# Designing an antibody against a bacterial DUF433 domain-containing protein

Target, a DUF433 domain-containing protein: MSTTPETMTTYEHVQLDSKGVPVIVGTTMKVVELVMAQMAYGWSPEELHFQHPYLTLGQIHSALAYYWDHKEELDADIERRRQYAEDERRNAGLSPLAGKLHKQKFPS

Starting antibody Fv, with each chain numbered sequentially: VH: QVQLQESGPGLVKPSETLSLTCAVSGHSISSGDVLGWIRQPPGRGLEWIGSILNSKPTKTNPSLKSRATISVDTSKNQFSLKLNSVTAADTAVYYCARVDYSMGVFAYWGQGTLVTVSS VL: DIQLTQSPSFLSASVGDRVTIICRASQGIENALAWYQQKPGKAPKLLIYAASNLQSGVPSRFSGSGSGTEFTLTISSLQPEDFATYYCQQVMQYPLTFGQGTKVEIK

Here is the predicted structure of the unmutated complex.
């Protein structure tokens, strides 16, 4: 099923997909995924660009600005994603490696 | 007016190290610059060698089996390629290039320099 | 690795012709594709980025389209200075890869 982004935001490079999830226009990169990568690795915007060569610095900075302007909502979403992954790991009795494989199935 | 210019020996013997330097003018290499090397064997297509985010770990083409090292010298406004253990298959025109921040692709290229690997 | 295959590899055309070059990716790359023009003895010159965005200073007769796995470069009315080799490049993931090239020759 093709899901076309339905709602533009006031941020040139950020739109909401059909489920209301903020994504970078023209890509499948969710704003929360970019923020989670930054939190996990301590990556600067330049390192995010290097690790994701299809993303421009304009796109990355726009996504990060969107995050800061919607911080409470997106932090809650990040915490829900973290809690879901931890619950799946605990319920499965898995090692950290096995938990990473299980996380590939958690909702986005 | 960003300009890039490759320099280095045009002839390298098999098993030795190919060393090239790219001088950048009209732009100071900064923390956000992604710099790269691309090569083209005579009469053939383009092959990405690798990229570096100014002084950070590089990404290189796995086809080169870790023989390529890219480095940056910001005090000289230059970046470099070393390719170890060369063979005749490494004969090519070598280009240095810089990614444009707003486009995410190599927008600024050197003129290229031919390196011949021959006994 | 993502392979890019260009069609055709060679074409002969006359000034004024509409020229279409296709680049097919071995897996989805969204819009992460660039087009370059290369004349003999010269470095590649960026024409198109993000599949459809025309680089500044590139004539408007050049256009790009497509997304996912199939991309097209179009020259609406071929000019004498357009006889060159054209390459697509993906920037979706490492290693970065180029198509094999399409040489456009004068008929």
């Amino acid at each position: 099923m093709s899901t076309t982004p339905e709602t533009m935001t006031t941020y040139e490079h950020v739109q909401l997909d059909s489920k209301g999830v903020p994504v970078i226009v023209g890509t499948t990169m969710k704003v929360v995924e970019l923020v989670m990568a930054q939190m996990a690795y301590g990556w600067s915007p330049e390192e995010l660009h290097f690790q994701h060569p299809y993303l421009t610095l304009g796109q990355i900075h726009s996504a990060l600005a969107y995050y800061w302007d919607h911080k409470e909502e997106l932090d809650a979403d990040i915490e829900r994603r973290r809690q879901y992954a931890e619950d799946e790991r605990r319920n499965a009795g898995l090692s950290p490696l096995a938990g990473k494989l299980h996380k590939q199935k958690f909702p986005s | 007016q960003v300009q890039l210019q490759e320099s280095g020996p045009g002839l390298v013997k098999p098993s030795e190290t190919l060393s090239l330097t790219c001088a950048v003018s009209g732009h100071s290499i900064s923390s956000g610059d992604v710099l790269g090397w691309i090569r083209q064997p005579p009469g053939r297509g383009l092959e990405w060698i690798g990229s570096i985010l100014n002084s950070k770990p590089t990404k290189t083409n796995p086809s080169l089996k870790s023989r390529a090292t890219i480095s940056v010298d910001t005090s000289k406004n230059q970046f470099s390629l070393k390719l170890n253990s060369v063979t005749a298959a490494d004969t090519a025109v070598y280009y240095c290039a810089r990614v444009d921040y707003s486009m995410g692709v190599f927008a600024y290229w050197g003129q290229g320099t031919l390196v011949t690997v021959s006994s | 690795d993502i392979q890019l295959t260009q069609s055709p590899s060679f074409l002969s055309a006359s000034v004024g012709d509409r020229v279409t070059i296709i680049c097919r990716a071995s897996q989805g790359i969204e819009n992460a594709l660039a087009w370059y023009q290369q004349k003999p003895g010269k470095a590649p010159k960026l024409l198109i980025y993000a599949a459809s965005n025309l680089q500044s200073g590139v004539p408007s007769r050049f256009s790009g389209s497509g997304s996912g796995t199939e991309f097209t470069l179009t020259i609406s009315s071929l000019q004498p200075e357009d006889f060159a080799t054209y390459y697509c490049q993906q920037v979706m993931q490492y290693p970065l890869t180029f198509g094999q090239g399409t040489k456009v020759e004068i008929k």

All structures and effects on binding described here came from a prediction model, not from laboratory measurements.

## The surface around the target's F50 and P53

Trial 1 made heavy-chain L53W/T58K in the starting design, which served as the first reference. The predicted effect was strongly negative. L53, in CDR-H2, had rested against the target's helical E46, E47 and F50, while T58 only grazed F50. The variant could not be placed reliably on the target. Tryptophan may have been too bulky, but the added lysine could also have been responsible.

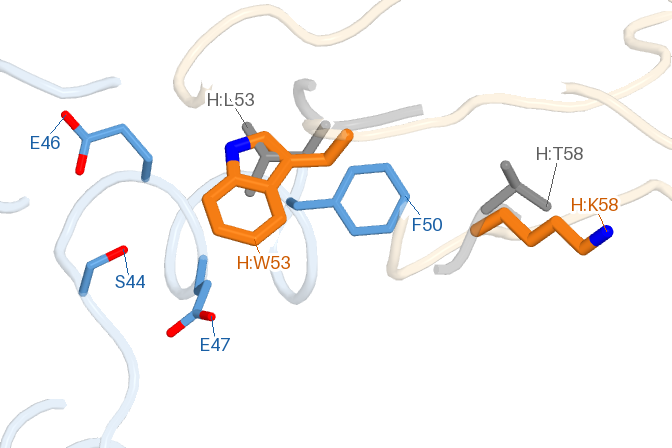
Heavy-chain L53W/T58K near the target's E46, E47 and F50, with old side chains in gray, new ones in orange and target residues in blue. These views use one predicted model apiece and draw its polar contacts as dashes; the description keeps to bonds found in a majority of the models.

Light-chain E30R/Y94H, in trial 2, had a negative predicted effect. E30, in CDR-L1, had touched the target's T27 and hydrogen-bonded to the side chain and backbone of T28. Y94, in CDR-L3, had lain against the target's P53 and hydrogen-bonded to the backbone of F50. No dependable pose emerged, but reversing a charge and shortening a ring's reach plausibly disturbed both anchors.

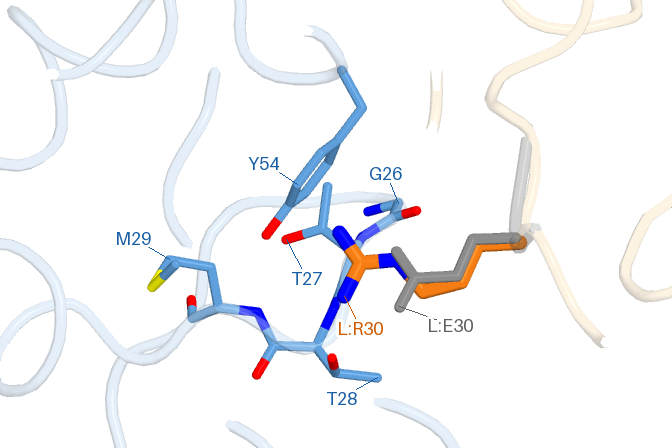
Light-chain E30R, overlaid on the reference pose, near the target's T27 and T28.

Trial 3 paired heavy-chain G32L with light-chain Y94W, and the predicted effect was strongly negative. G32, in CDR-H1, had just reached the target's E46. The new binding arrangement was uncertain. Leucine may have crowded that acidic residue, and tryptophan lacked the hydroxyl of Y94.

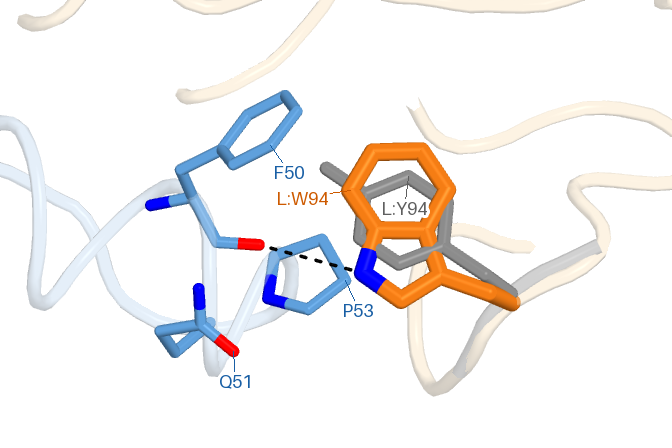
Light-chain Y94W beside the target's F50, Q51 and P53.

For heavy-chain S51Y with light-chain L96V, trial 4 also predicted a large negative effect. S51, in CDR-H2, had skimmed the target's F50, and L96, in CDR-L3, had skimmed its P53. The model found no convincing complex. A light contact need not mean spare room, so tyrosine may not have fitted, while valine offered less surface than leucine.

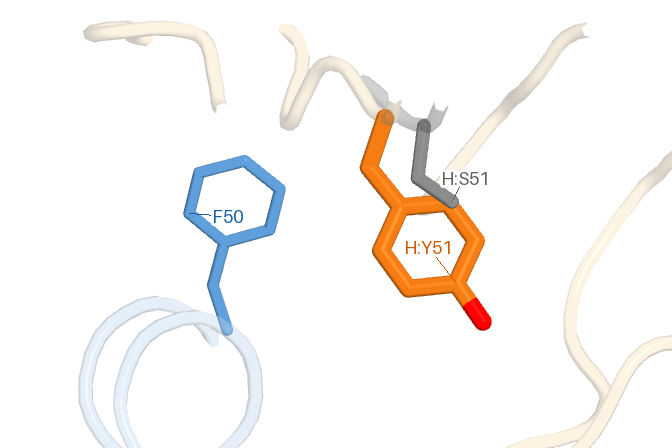
Heavy-chain S51Y next to the target's F50.

Trial 5 combined heavy-chain S102R with light-chain Y94N, with a strongly negative predicted effect. S102, in CDR-H3, had sat at the edge of the target's T56. Without a trustworthy pose, the cost of adding a long, charged arginine could not be separated from that of removing the tyrosine ring.

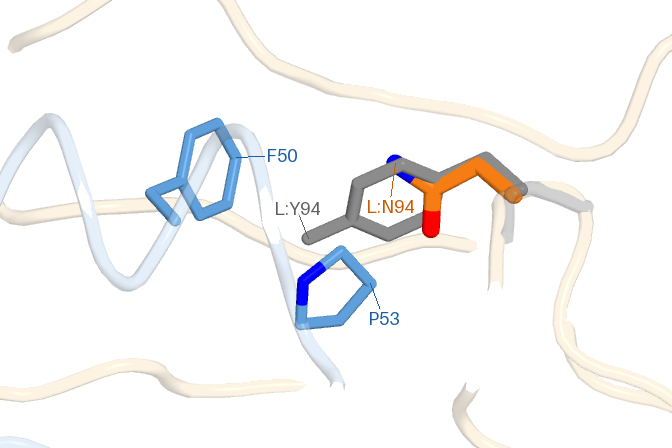
Light-chain Y94N, superimposed on the reference pose, near the target's F50 and P53.

## CDR-L3 and the surrounding loops

In trial 6, heavy-chain M103L with light-chain V91T had a neutral predicted effect, so the reference stayed. Leucine in CDR-H3 brushed the target's T56, as methionine had. T91, in CDR-L3, kept valine's hydrogen bond to the target's Y54. That bond joined two backbones, which probably explains why a similarly shaped side chain was tolerated.

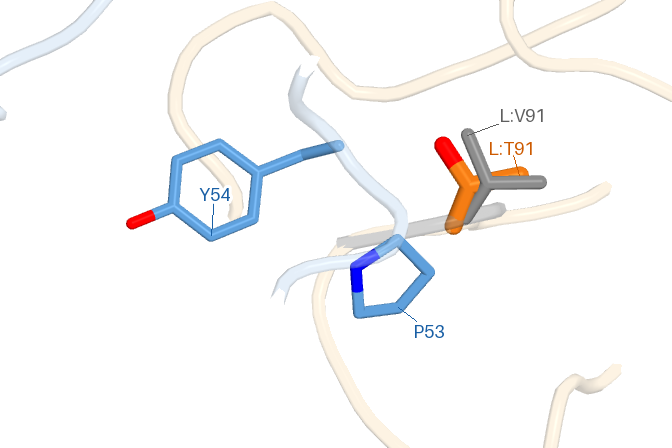
Light-chain V91T beside the target's P53 and Y54.

Trial 7 introduced heavy-chain P57M with light-chain L96F. The predicted effect was positive, and this variant became the reference. Proline in CDR-H2 had hardly reached the target's F50, whereas the long, flexible methionine lay across W43, E47, F50 and Q51. F96 turned a marginal contact with the target's P53 into real packing, a common pairing of an aromatic ring with proline. The added nonpolar contact apparently outweighed the loss of a hydrogen bond from heavy-chain K59 to the target's Q51, although neither mutation was tested alone.

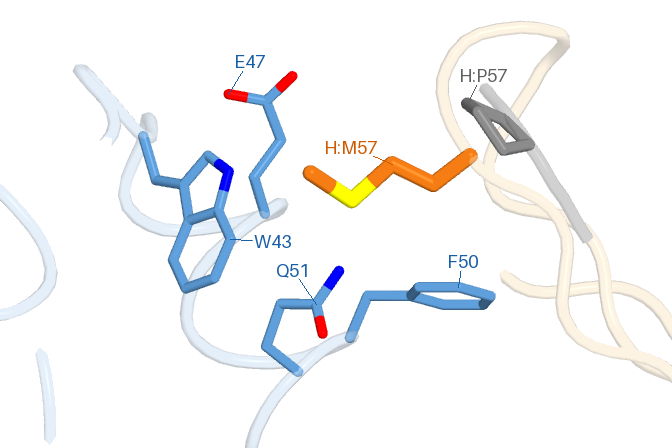
Heavy-chain P57M among the target's W43, E47, F50 and Q51.

Light-chain E30N/Y94M followed in trial 8, and its predicted effect was negative. The shorter, uncharged N30 merely brushed the target's G26, T27 and T28, losing glutamate's hydrogen bonding to T28. M94 leaned on the target's F50 but kept neither the backbone hydrogen bond nor the packing on P53. Either loss could explain the result.

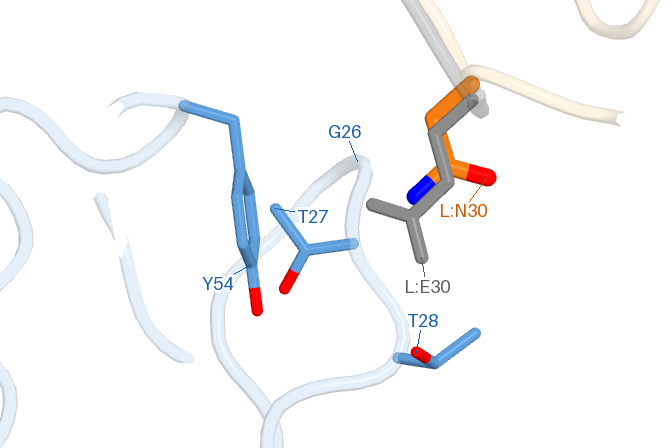
Light-chain E30N by the target's G26, T27 and T28.

Trial 9 tested light-chain Y94L/F96L, again with a negative predicted effect. Both leucines still met the target's P53, and light-chain V91 gained packing against the target's Y54. However, the hydrogen bond from position 94 to the target's F50 backbone disappeared, along with two aromatic faces. Nonpolar contact alone seemed a poor replacement.

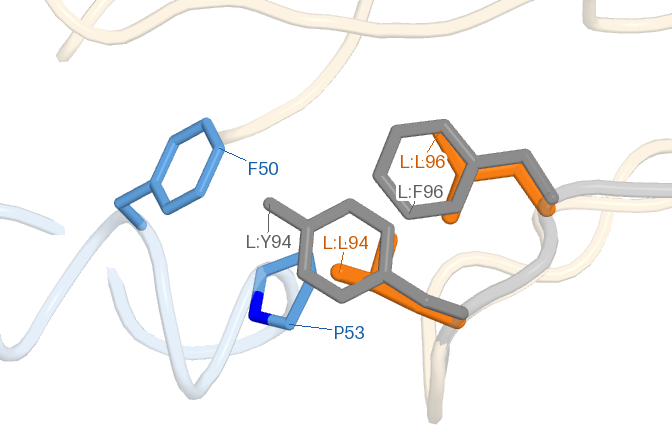
Light-chain Y94L/F96L near the target's F50 and P53.

With heavy-chain I52L and light-chain F96W, trial 10 gave a negative predicted effect. Position 52, in CDR-H2, remained at the fringe of the target's F50, and tryptophan sat against P53 as phenylalanine had. The contacts did not explain the decline.

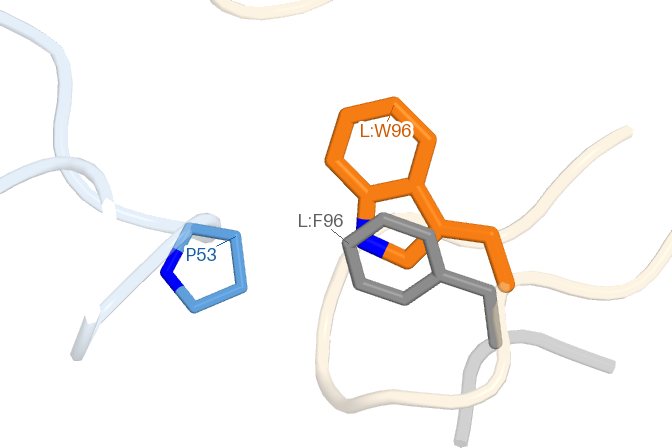
Light-chain F96W at the target's P53.

## CDR-H2 and CDR-L3 along the target helix

Trial 11 joined heavy-chain L53I to light-chain Y94G. Its predicted effect was strongly negative, and the pose was unresolved. Glycine removed the whole side chain that had engaged the target's F50 and P53. Isoleucine, which branches nearer the backbone than leucine, may also have fitted poorly against the target's E46, E47 and F50.

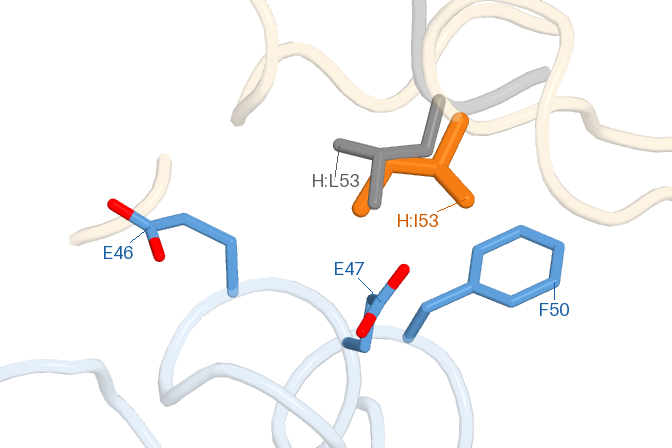
Heavy-chain L53I facing the target's E46, E47 and F50.

Heavy-chain S51E with light-chain F96W produced a large negative predicted effect in trial 12. In the reference, S51 now packed against the target's F50 and F96 against its P53, but the variant had no reliable placement. Since F96W had allowed a pose in trial 10, suspicion fell on glutamate. Like tyrosine earlier, it may have been too large, and it also brought a charge beside a nonpolar ring.

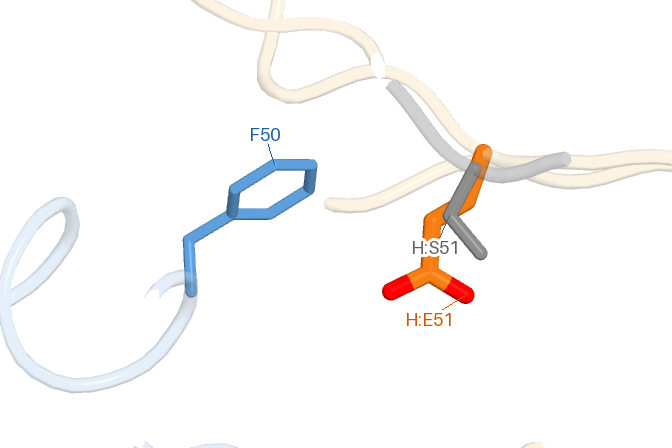
Heavy-chain S51E close to the target's F50.

## CDR-H3 and the target's H49 to L57

Trial 13 made heavy-chain G104S and light-chain M92W. The predicted effect was positive, and both entered the reference. G104, in CDR-H3, had only skirted the target's H49 and P53. Serine added a small polar side chain and formed hydrogen bonds to the target's H49 and L55 backbone. W92, in CDR-L3, covered the target's Y54 as methionine had, now with an aromatic surface. The new bonds were the clearest change, but tryptophan may have contributed too.

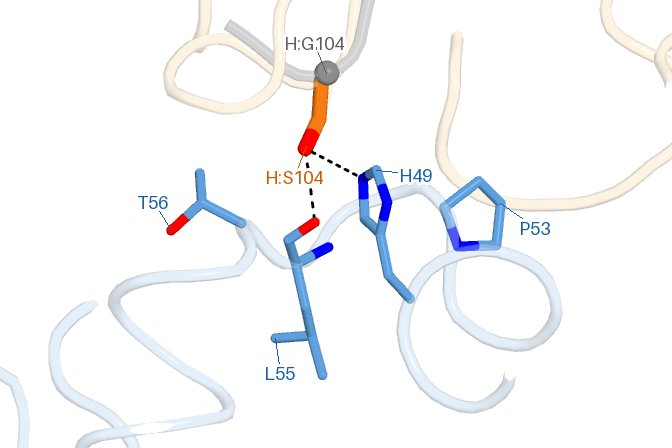
Heavy-chain G104S among the target's H49, P53, L55 and T56.

For heavy-chain Y101L/M103I, trial 14 predicted a positive effect, making it the next reference. Y101, in CDR-H3, had packed against the target's L57. Leucine kept that contact, added one with H49 and formed a backbone-to-backbone hydrogen bond with L57. I103 still only grazed the target's T56. Elsewhere on the heavy chain, S104 gained packing on the target's T56 and M57 lost it on Q51. The smaller residue at 101 may have let the loop settle closer.

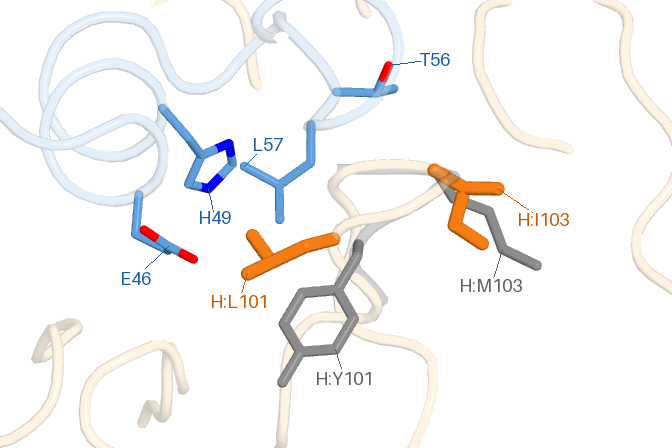
Heavy-chain Y101L/M103I near the target's H49, T56 and L57.

## The target's W43, E46 and E47

In trial 15, the predicted effect of heavy-chain M57N with light-chain F96V was negative. Asparagine hydrogen-bonded to the target's E47 and still touched F50, but gave up methionine's packing on W43 and E47. Valine lost the target's P53 and found no other lasting contact. The new polar bond apparently could not make up for the lost packing.

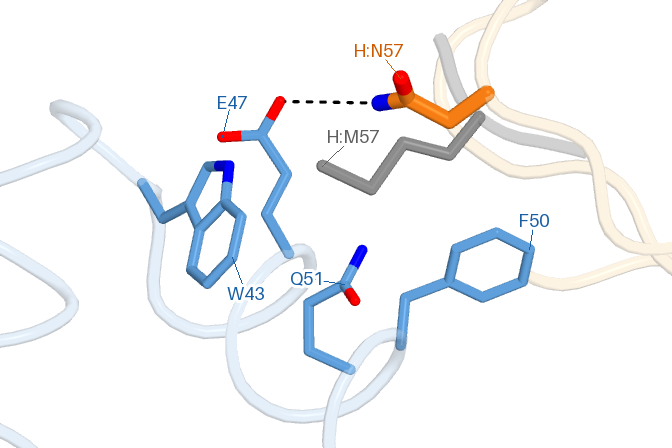
Heavy-chain M57N amid the target's W43, E47 and F50.

Trial 16 tried heavy-chain G32S/S55E, with a neutral predicted effect, and neither was kept. S32 packed against the target's E46 and hydrogen-bonded to it, where glycine had made only slight contact. Position 55, in CDR-H2, had no persistent target contact before or after, and heavy-chain M57 regained the target's Q51. The extra contacts brought no evident benefit, perhaps because water could satisfy E46 equally well.

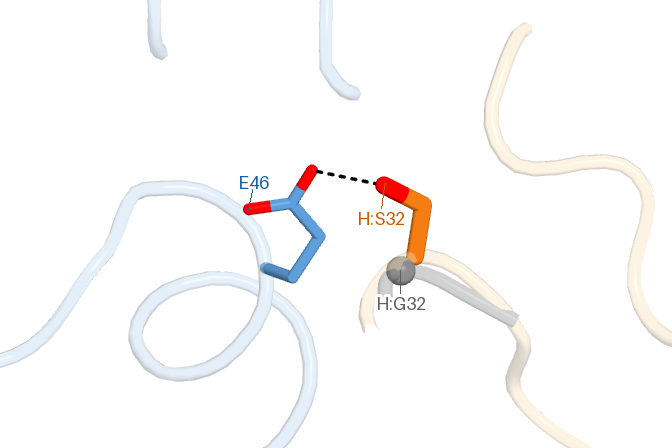
Heavy-chain G32S beside the target's E46.

Heavy-chain G32S/N54G, in trial 17, likewise showed essentially no predicted effect and left the reference in place. S32 engaged the target's E46 in the same way. Position 54, in CDR-H2, stayed clear of the target, while light-chain E30 lost some packing against the target's T28. With two different partners, the serine's hydrogen bond had yielded no net gain.

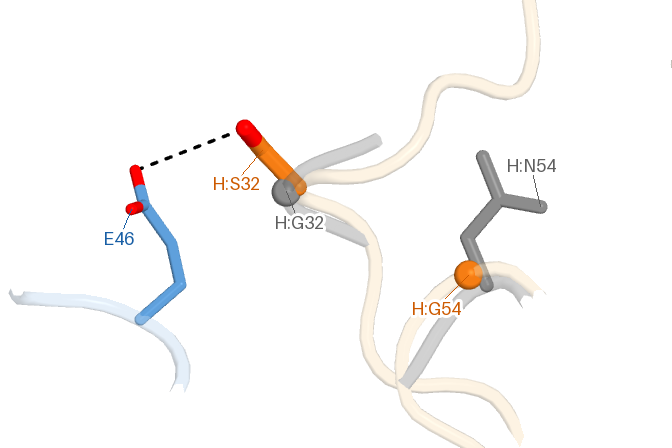
Heavy-chain G32S/N54G with the target's E46.

## What this target wants from a binder

The best design came from trial 14 and carried heavy-chain P57M/Y101L/M103I/G104S and light-chain M92W/L96F. Its predicted binding was far better than that of the starting design, with moderate confidence in the modelled interface.

Final design: VH: QVQLQESGPGLVKPSETLSLTCAVSGHSISSGDVLGWIRQPPGRGLEWIGSILNSKMTKTNPSLKSRATISVDTSKNQFSLKLNSVTAADTAVYYCARVDLSISVFAYWGQGTLVTVSS VL: DIQLTQSPSFLSASVGDRVTIICRASQGIENALAWYQQKPGKAPKLLIYAASNLQSGVPSRFSGSGSGTEFTLTISSLQPEDFATYYCQQVWQYPFTFGQGTKVEIK

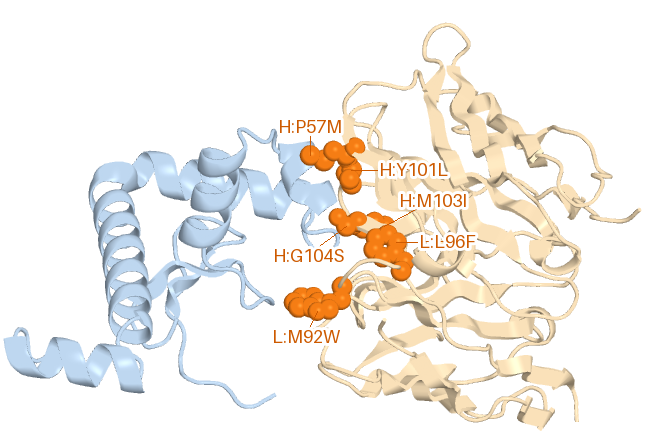
The final complex, with the target in pale blue, the antibody in pale orange and side chains that differ from the start as orange spheres.

The predictions favored close, largely nonpolar packing around the target's F50, supplied by heavy-chain V34, S51, L53, M57 and K59. Within that group they favored a small residue at 51, leucine at 53 and a long, flexible side chain at 57 that reached the target's W43.

On the light chain, they favored aromatic rings against the target's P53 and Y54: tyrosine at 94, which also bonded to the F50 backbone, phenylalanine at 96 and tryptophan at 92. Position 91 contributed through its backbone, and glutamate at 30 held the target's T28. In heavy-chain CDR-H3, leucine at 101 and serine at 104 combined packing with hydrogen bonds along the target's H49 and L55 to L57.

The changes to avoid were replacing light-chain Y94 or E30, moving away from phenylalanine at light-chain 96, and putting large or charged residues at heavy-chain 51. Trading packing for a polar contact at heavy-chain 57 also fared poorly, and an extra hydrogen bond to the target's E46 offered no predicted gain. Because every trial changed two residues, these preferences are inferences about individual positions, and whether any of the designs really binds remains unknown.